# Nanobody substitutions at a methyltransferase interface

The target was methylated-DNA--[protein]-cysteine S-methyltransferase from Methanocella sp. CWC-04.

Target sequence: MVLELEGDVIKKLSFQSEKPNIRRTSSEVVKDLEEYFDTGKIDMSKYRTDLSGLTEFEKRVLKATSDIPPGKTMAYSEVAKAAGNPGAARAVGNVLAKNPFPVIIPCHRVVAKNSIGGFTGDINVKIALLKLEGAIKQ

Starting nanobody, numbered sequentially rather than by an antibody scheme: QVQLQESGGGLVQAGGSLRLSCAASGTTFSLLYAGWYRQAPGKERELVAGILSNGITNYADSVKSRFTISRDNAKNTVYLQMNSLKPEDTAVYYCAALTVDNLNGPYWGQGTQVTVSS

Computed backbone of the complex, before any changes:
Amino acid sequence: MVLELEGDVIKKLSFQSEKPNIRRTSSEVVKDLEEYFDTGKIDMSKYRTDLSGLTEFEKRVLKATSDIPPGKTMAYSEVAKAAGNPGAARAVGNVLAKNPFPVIIPCHRVVAKNSIGGFTGDINVKIALLKLEGAIKQ
Amino acid sequence: QVQLQESGGGLVQAGGSLRLSCAASGTTFSLLYAGWYRQAPGKERELVAGILSNGITNYADSVKSRFTISRDNAKNTVYLQMNSLKPEDTAVYYCAALTVDNLNGPYWGQGTQVTVSS
């Protein structure tokens, strides 16, 4: 598993190392992730992510999701509207289920109107992250 | 690679106690999230307790006040103290953890059997 960076752009989190000319070098992203899990207050939106290979709609969904600050949430329908496709809430859910950069692109902050909604990984991790940020009660 | 090693399972009479341990090896990264999950025969795996690196905890309703999750960050180890055990607590218990290099995770242990006899 390798966190791959090129300058300030996060290229990939993968089970197998890719062997481009890019080396894993950044302690800054690691420190911020560790502080995020400690405080719930680090805004990871300052990091750009490599979304090449995604459709324009998928990019708009992930960008709209990245704009949700710590401690706040958006409904799937609100993300769909922000992504330019009102009424595409189910499609937003499909995009977020395949989020290549969880936590950094905060898909855990997108919720259903009356529930936590889904999550790419473990729903219990989503609940923990929302509690960490103060978005739901501890 | 990261490996999670559970220990402390076994057979115990109802009302008794066990302490499970989960040690992480193969990484220098801290455990950002760790959890204990369990799976009884014929049931789906369910959360028992979770803990963040800063100590924030989460418990299943069925185990609140009886079980306590804790962690030792220096040893990359997570514990589950199980008191007032009931036959319903019989299951395989799994440790799960996230590290900074696997946010899509978690990593999973192989499990340890807990059997509570009446």

All structures and binding outcomes here are computed predictions, not measurements.

## Ile32, Met54 and Val56

Within the binder, isoleucine in place of Leu32 in CDR1, with methionine in place of Asn54 and valine in place of Ile56 in CDR2, sharply decreased predicted affinity. Ile32 kept target Phe37 but lost Glu34. Met54 reached target Leu132 but gave up a hydrogen bond to the Asp38 backbone, while Val56 traded Leu132 for Lys131. No single substitution could be blamed, and the starting sequence remained the working design.

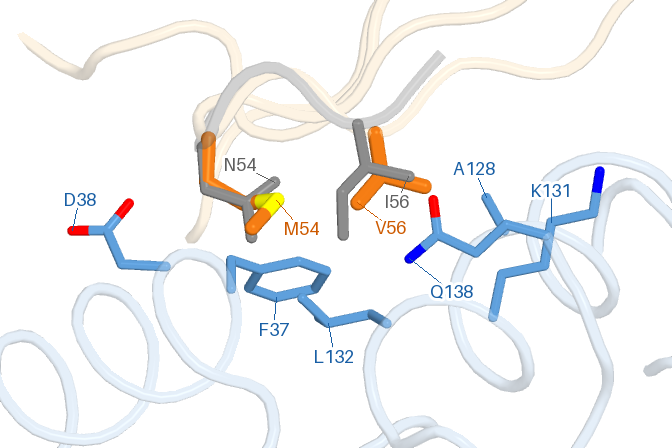
Met54 and Val56 near target Asp38, Lys131 and Leu132, with old side chains gray, new ones orange and target residues blue. Each close-up shows one of several predicted models, with close polar atoms joined by dashes; the text follows the consensus of the predictions, so the two can differ.

## Tyr29

The variant with tyrosine in place of Phe29 was predicted to bind about as well. Both CDR1 rings only grazed target Val30, with tyrosine also brushing Val2, so the added hydroxyl apparently had little to do. It was not kept.

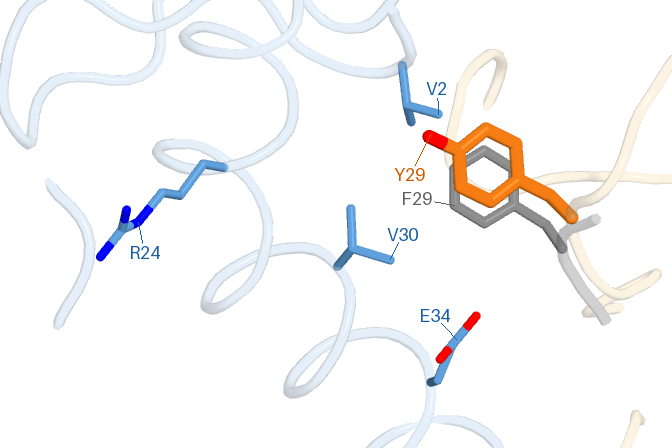
Tyrosine in place of Phe29, near target Val2 and Val30.

## Phe52

With phenylalanine in place of Leu52, the modeled binder held the target far less firmly, so leucine stayed. The ring added target Phe37 and Leu129 to leucine's partners, Ala128 and Leu132. However, binder Tyr33 lost target Val125, and binder Ile56 lost Leu132. Although suitably hydrophobic, the ring was probably too bulky to let its neighbors pack.

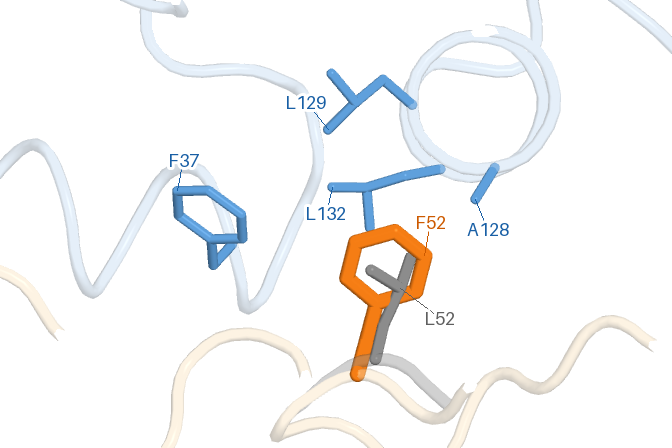
Phenylalanine in place of Leu52, among target Phe37, Ala128, Leu129 and Leu132.

## Val52, Ser54, Met98 and Thr100

The predicted effect of valine in place of Leu52, serine in place of Asn54, methionine in place of Leu98 and threonine in place of Val100 was to leave binding about the same. Val52 traded target Leu132 for Phe37, and Ser54 hydrogen-bonded to Phe37 through the backbone. In CDR3, Met98 moved from target Val125 to Phe37, while Thr100 lost Leu33. Gains and losses may have canceled, and none was retained.

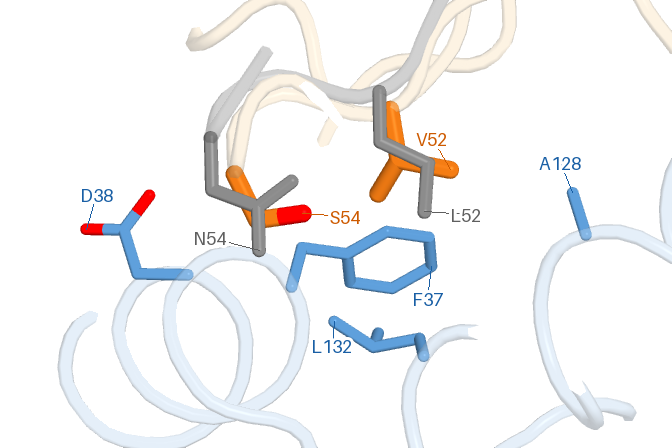
Val52 and Ser54 near target Phe37, Asp38 and Ala128.

## Ile33, Lys103 and Pro105

Isoleucine in place of Tyr33, lysine in place of Leu103 and proline in place of Gly105 greatly decreased predicted affinity and were discarded. Tyr33 had covered target Val125 and Ala128, and Leu103 had met target Leu33, Phe37 and Val103. A charge would plausibly suit that oily patch poorly, but the variant could not be placed reliably, leaving the cause uncertain.

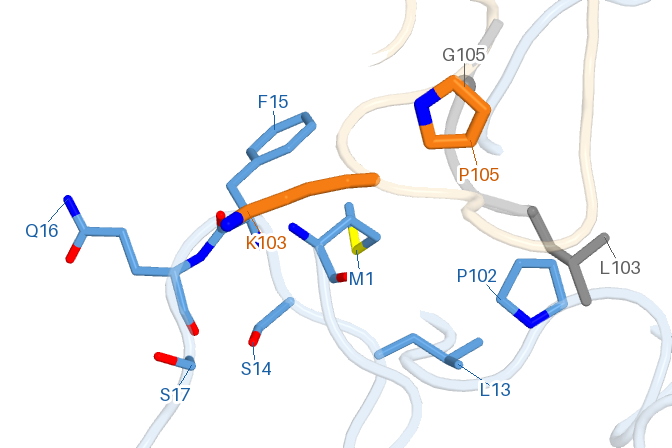
Lys103 and Pro105, laid onto the earlier design's pose, near target Met1, Phe15 and Pro102.

## Tyr29, Lys30 and His104

The variant with tyrosine in place of Phe29, lysine in place of Ser30 and histidine in place of Asn104 was predicted to bind better. Tyr29 now hydrogen-bonded to the target's Met1 backbone. Ser30 had scarcely reached target Glu34, whereas Lys30 lay against it and formed a salt bridge with Asp38. His104 kept target Pro102, adding Pro100 and a hydrogen bond to the Asn99 backbone.

Tyrosine alone had been neutral, suggesting that the gain needed at least one of the others. All three entered the working design.

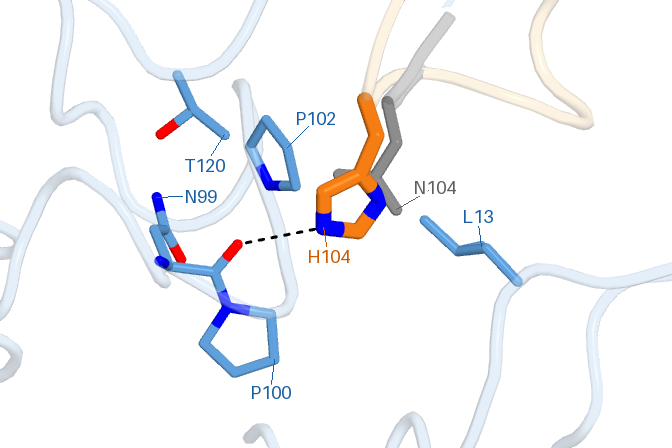
Histidine in place of Asn104, near target Asn99, Pro100 and Pro102.

## Asn101

With asparagine in place of Asp101, the modeled binder held the target about as firmly. Either residue rested against target Met1, so the charge seemed unimportant. Binder His104 lost its Asn99 and Pro100 contacts without evident cost. Aspartate stayed.

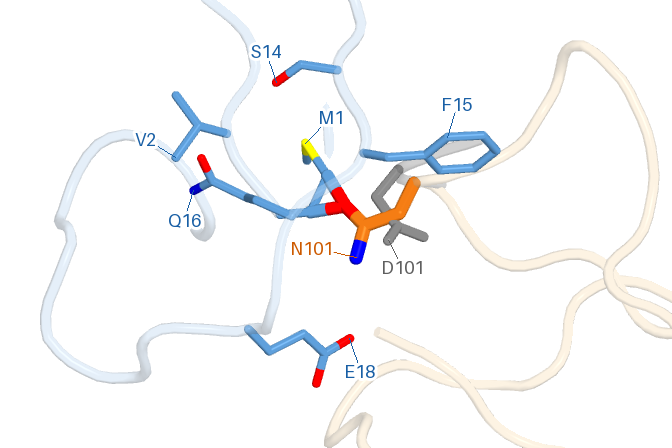
Asparagine in place of Asp101, near target Met1 and Phe15.

## Leu58

The predicted effect of leucine in place of Asn58 was stronger binding. This CDR2 position exchanged a hydrogen bond to target Lys131 for packing against Asn124 and Ala128. Covering that helix face probably offered more than a bond to a flexible lysine, for which water competes. Leu58 joined the working design.

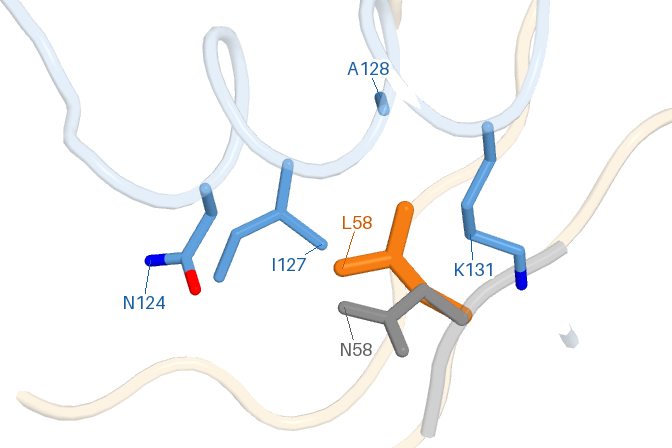
Leucine in place of Asn58, near target Asn124, Ala128 and Lys131.

## Arg30, Gly32, Asp58 and Asn104

Arginine in place of Lys30, glycine in place of Leu32, aspartate in place of Leu58 and asparagine in place of His104 decreased predicted affinity. Arg30 preserved the salt bridge to target Asp38, and Asp58 made another with Lys131. Yet Leu58's packing vanished, Gly32 lost target Glu34 and nearly left Phe37, and Asn104 kept only Pro102. The new ion pair apparently could not repay these losses, and the variant was dropped.

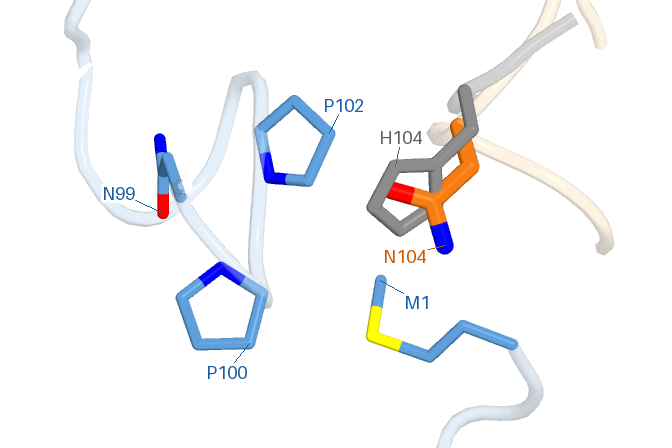
Asparagine in place of His104, near target Asn99, Pro100 and Pro102.

## Gly32, Asn58 and Asn104

The variant with glycine in place of Leu32, asparagine in place of Leu58 and asparagine in place of His104 was predicted to bind far worse and was rejected. Positions 32 and 104 lost the same contacts as before, while Asn58 merely skimmed target Lys131. Having neither packing nor a salt bridge at 58 may have deepened the loss, although the two variants also differed at 30.

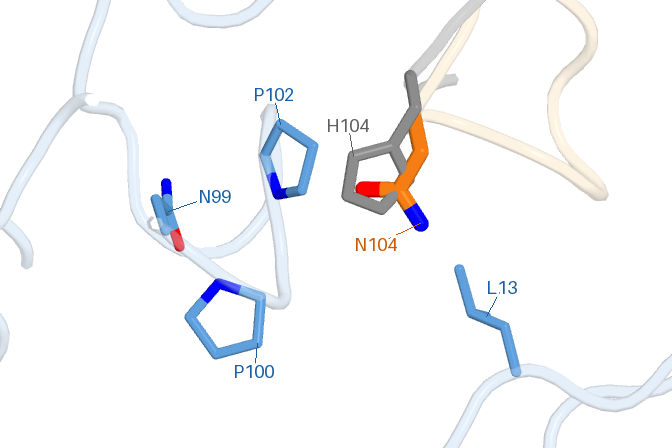
Asparagine in place of His104, with target Leu13, Asn99 and Pro102.

## Phe29, Gly32, Ala53 and Asn104

With phenylalanine in place of Tyr29, glycine in place of Leu32, alanine in place of Ser53 and asparagine in place of His104, the modeled binder held the target less firmly. Phe29 still met target Val30, but Ala53 traded a hydrogen bond to Asp38 for contact with Phe37. Gly32 and Asn104 again shed contacts, making them shared suspects across these variants. The working design stood.

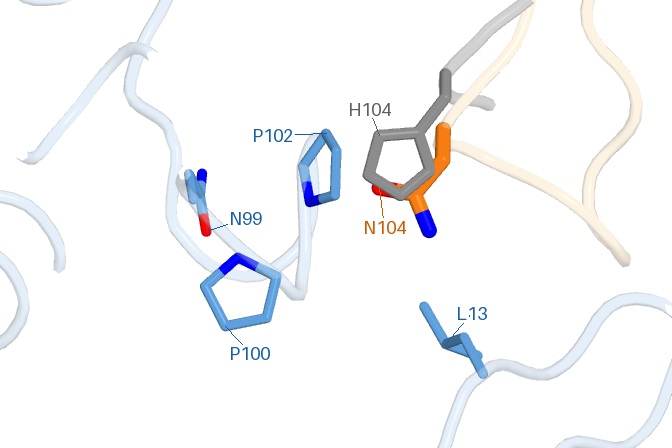
Asparagine in place of His104, beside target Pro100 and Pro102.

## Leu101

The expected effect of leucine in place of Asp101 was little change in binding. Aspartate had no consistent partner in this working design, and leucine reached target Met1. That contact, at the chain's end, seemed to add little, and leucine was not adopted here.

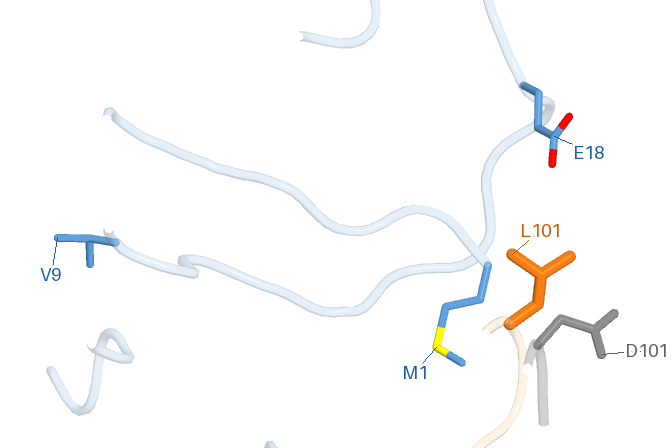
Leucine in place of Asp101, near target Met1 and Val9.

## Gly54, Pro100, Leu101 and Leu106

Glycine in place of Asn54, proline in place of Val100, leucine in place of Asp101 and leucine in place of Pro106 increased predicted affinity. Gly54 exchanged target Asp38 for a backbone-to-backbone hydrogen bond with Phe37. Pro100 kept target Val30 but lost Leu33. Two previously idle positions engaged the target: Leu101 at Met1 and Phe15, and Leu106 at Asp122.

Proline may have stiffened CDR3 while the leucines covered more surface, though no substitution could be credited alone. All four entered the working design.

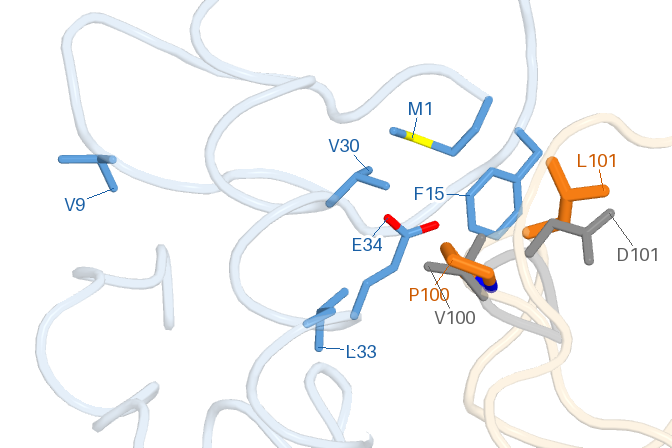
Pro100 and Leu101 near target Met1, Phe15 and Val30.

## Val32, Tyr98, Thr102 and Pro106

The variant with valine in place of Leu32, tyrosine in place of Leu98, threonine in place of Asn102 and proline in place of Leu106 was predicted to bind worse. Val32 kept leucine's partners, and Thr102 only brushed target Met1. Tyr98 left target Phe37 for Val125 and a hydrogen bond to the Asp122 backbone. Pro106 lost target Asp122 and binder Leu101 lost Phe15, possibly outweighing that bond. None was kept.

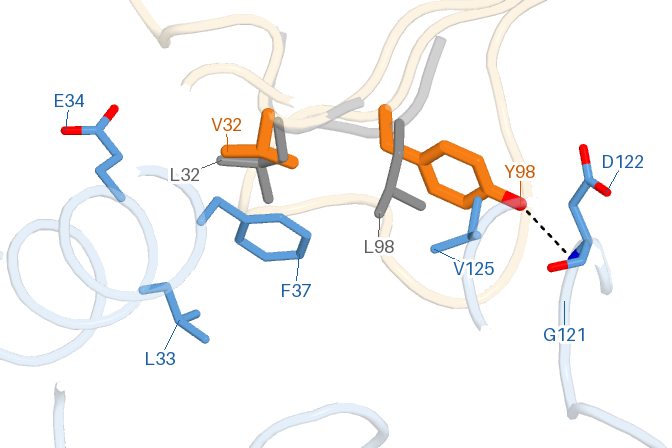
Val32 and Tyr98 near target Glu34, Phe37, Asp122 and Val125.

## Ile29, His53 and Lys106

With isoleucine in place of Tyr29, histidine in place of Ser53 and lysine in place of Leu106, the modeled binder held the target less firmly. Lys106 gained a salt bridge to target Asp122, but binder Lys30 lost its own to Asp38. Ile29 lost target Met1 and Val30, while His53 bonded to Asp38 but no longer to the Phe37 backbone. The losses apparently dominated, and the working design stood.

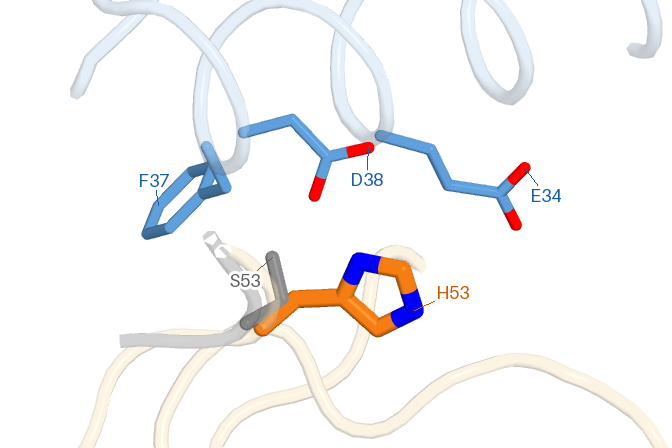
Histidine in place of Ser53, near target Phe37 and Asp38.

## Ser30, Asn54, Asp101 and Asn104

The computed effect of serine in place of Lys30, asparagine in place of Gly54, aspartate in place of Leu101 and asparagine in place of His104 was roughly unchanged binding. The salt bridge to target Asp38 and several CDR3 contacts disappeared, but Ser30 hydrogen-bonded to target Glu34, Asn54 to the Asp38 backbone, and Asp101 to the Leu3 backbone. These reversions were not kept, but suggested that none of the four replaced residues was indispensable.

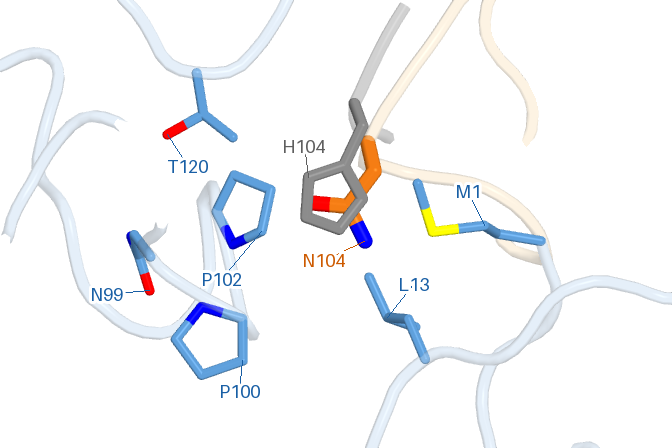
Asparagine in place of His104, near target Met1, Pro102 and Thr120.

## Phe52, Val102 and Met106

Phenylalanine in place of Leu52, valine in place of Asn102 and methionine in place of Leu106 sharply decreased predicted affinity and were discarded. The binder shifted on the target. Phe52 lost target Phe37 and Leu129, Met106 moved from Asp122 to Asn124 and Val125, and Val102 hardly reached Phe15. Given its earlier result alone, the ring at 52 was the likeliest cause.

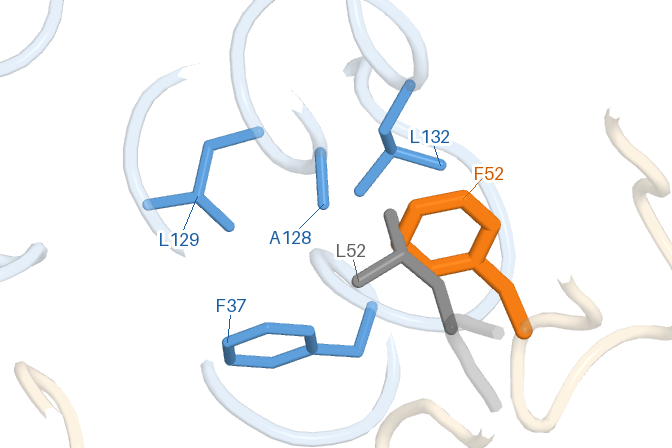
Phenylalanine in place of Leu52, with target Phe37, Ala128 and Leu132.

## Asn33, Val56 and Thr58

The variant with asparagine in place of Tyr33, valine in place of Ile56 and threonine in place of Leu58 was predicted to bind far worse and was rejected. The original residues had covered a target helix at Asn124, Val125, Ile127, Ala128, Lys131 and Leu132. Smaller or more polar side chains probably covered it poorly, but no dependable binding arrangement emerged to confirm this.

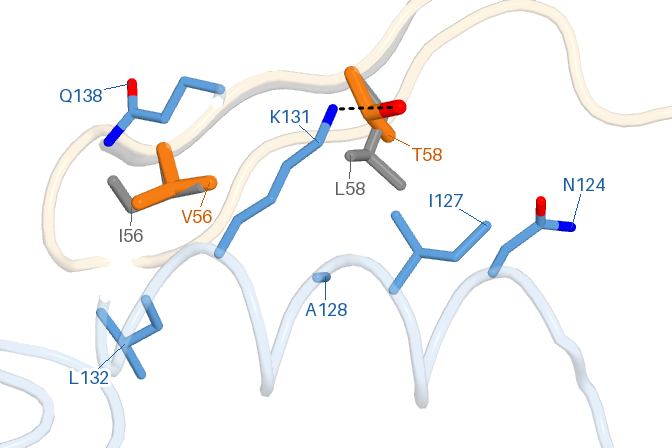
Val56 and Thr58 near target Asn124, Ala128, Lys131 and Leu132.

## The final design and the target's preferences

The best design carried Tyr29, Lys30, Gly54, Leu58, Pro100, Leu101, His104 and Leu106. It had a confidently modeled interface and far stronger predicted binding than the start.

Final sequence: QVQLQESGGGLVQAGGSLRLSCAASGTTYKLLYAGWYRQAPGKERELVAGILSGGITLYADSVKSRFTISRDNAKNTVYLQMNSLKPEDTAVYYCAALTPLNLHGLYWGQGTQVTVSS

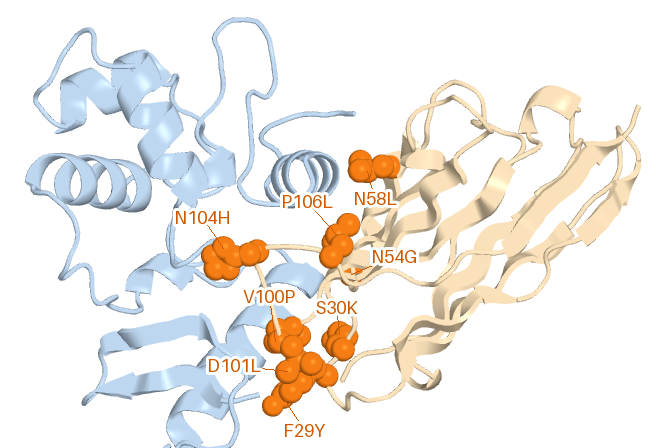
The final complex, with the target pale blue, the binder pale orange and side chains differing from the start as orange spheres.

The predictions favored well-fitted hydrophobic side chains against the target's helices. Single substitutions gave the clearest evidence: leucine over asparagine at binder position 58, facing target Asn124 and Ala128, and leucine over phenylalanine at 52, between target Phe37 and Leu132. Combined substitutions more tentatively supported keeping binder Leu32, Tyr33, Ile56 and Leu103.

Around this core, binder Tyr29, Lys30, Ser53 and His104 supplied polar contacts, and framework Tyr37 hydrogen-bonded to target Asp122. Positions 30, 54, 101 and 104 appeared tolerant, while proline at 100 and leucine at 106 were favored only as part of a group. The predictions argued against a bulky ring at 52, glycine at 32, shrinking Tyr33, and giving up helix packing for a hydrogen bond or salt bridge.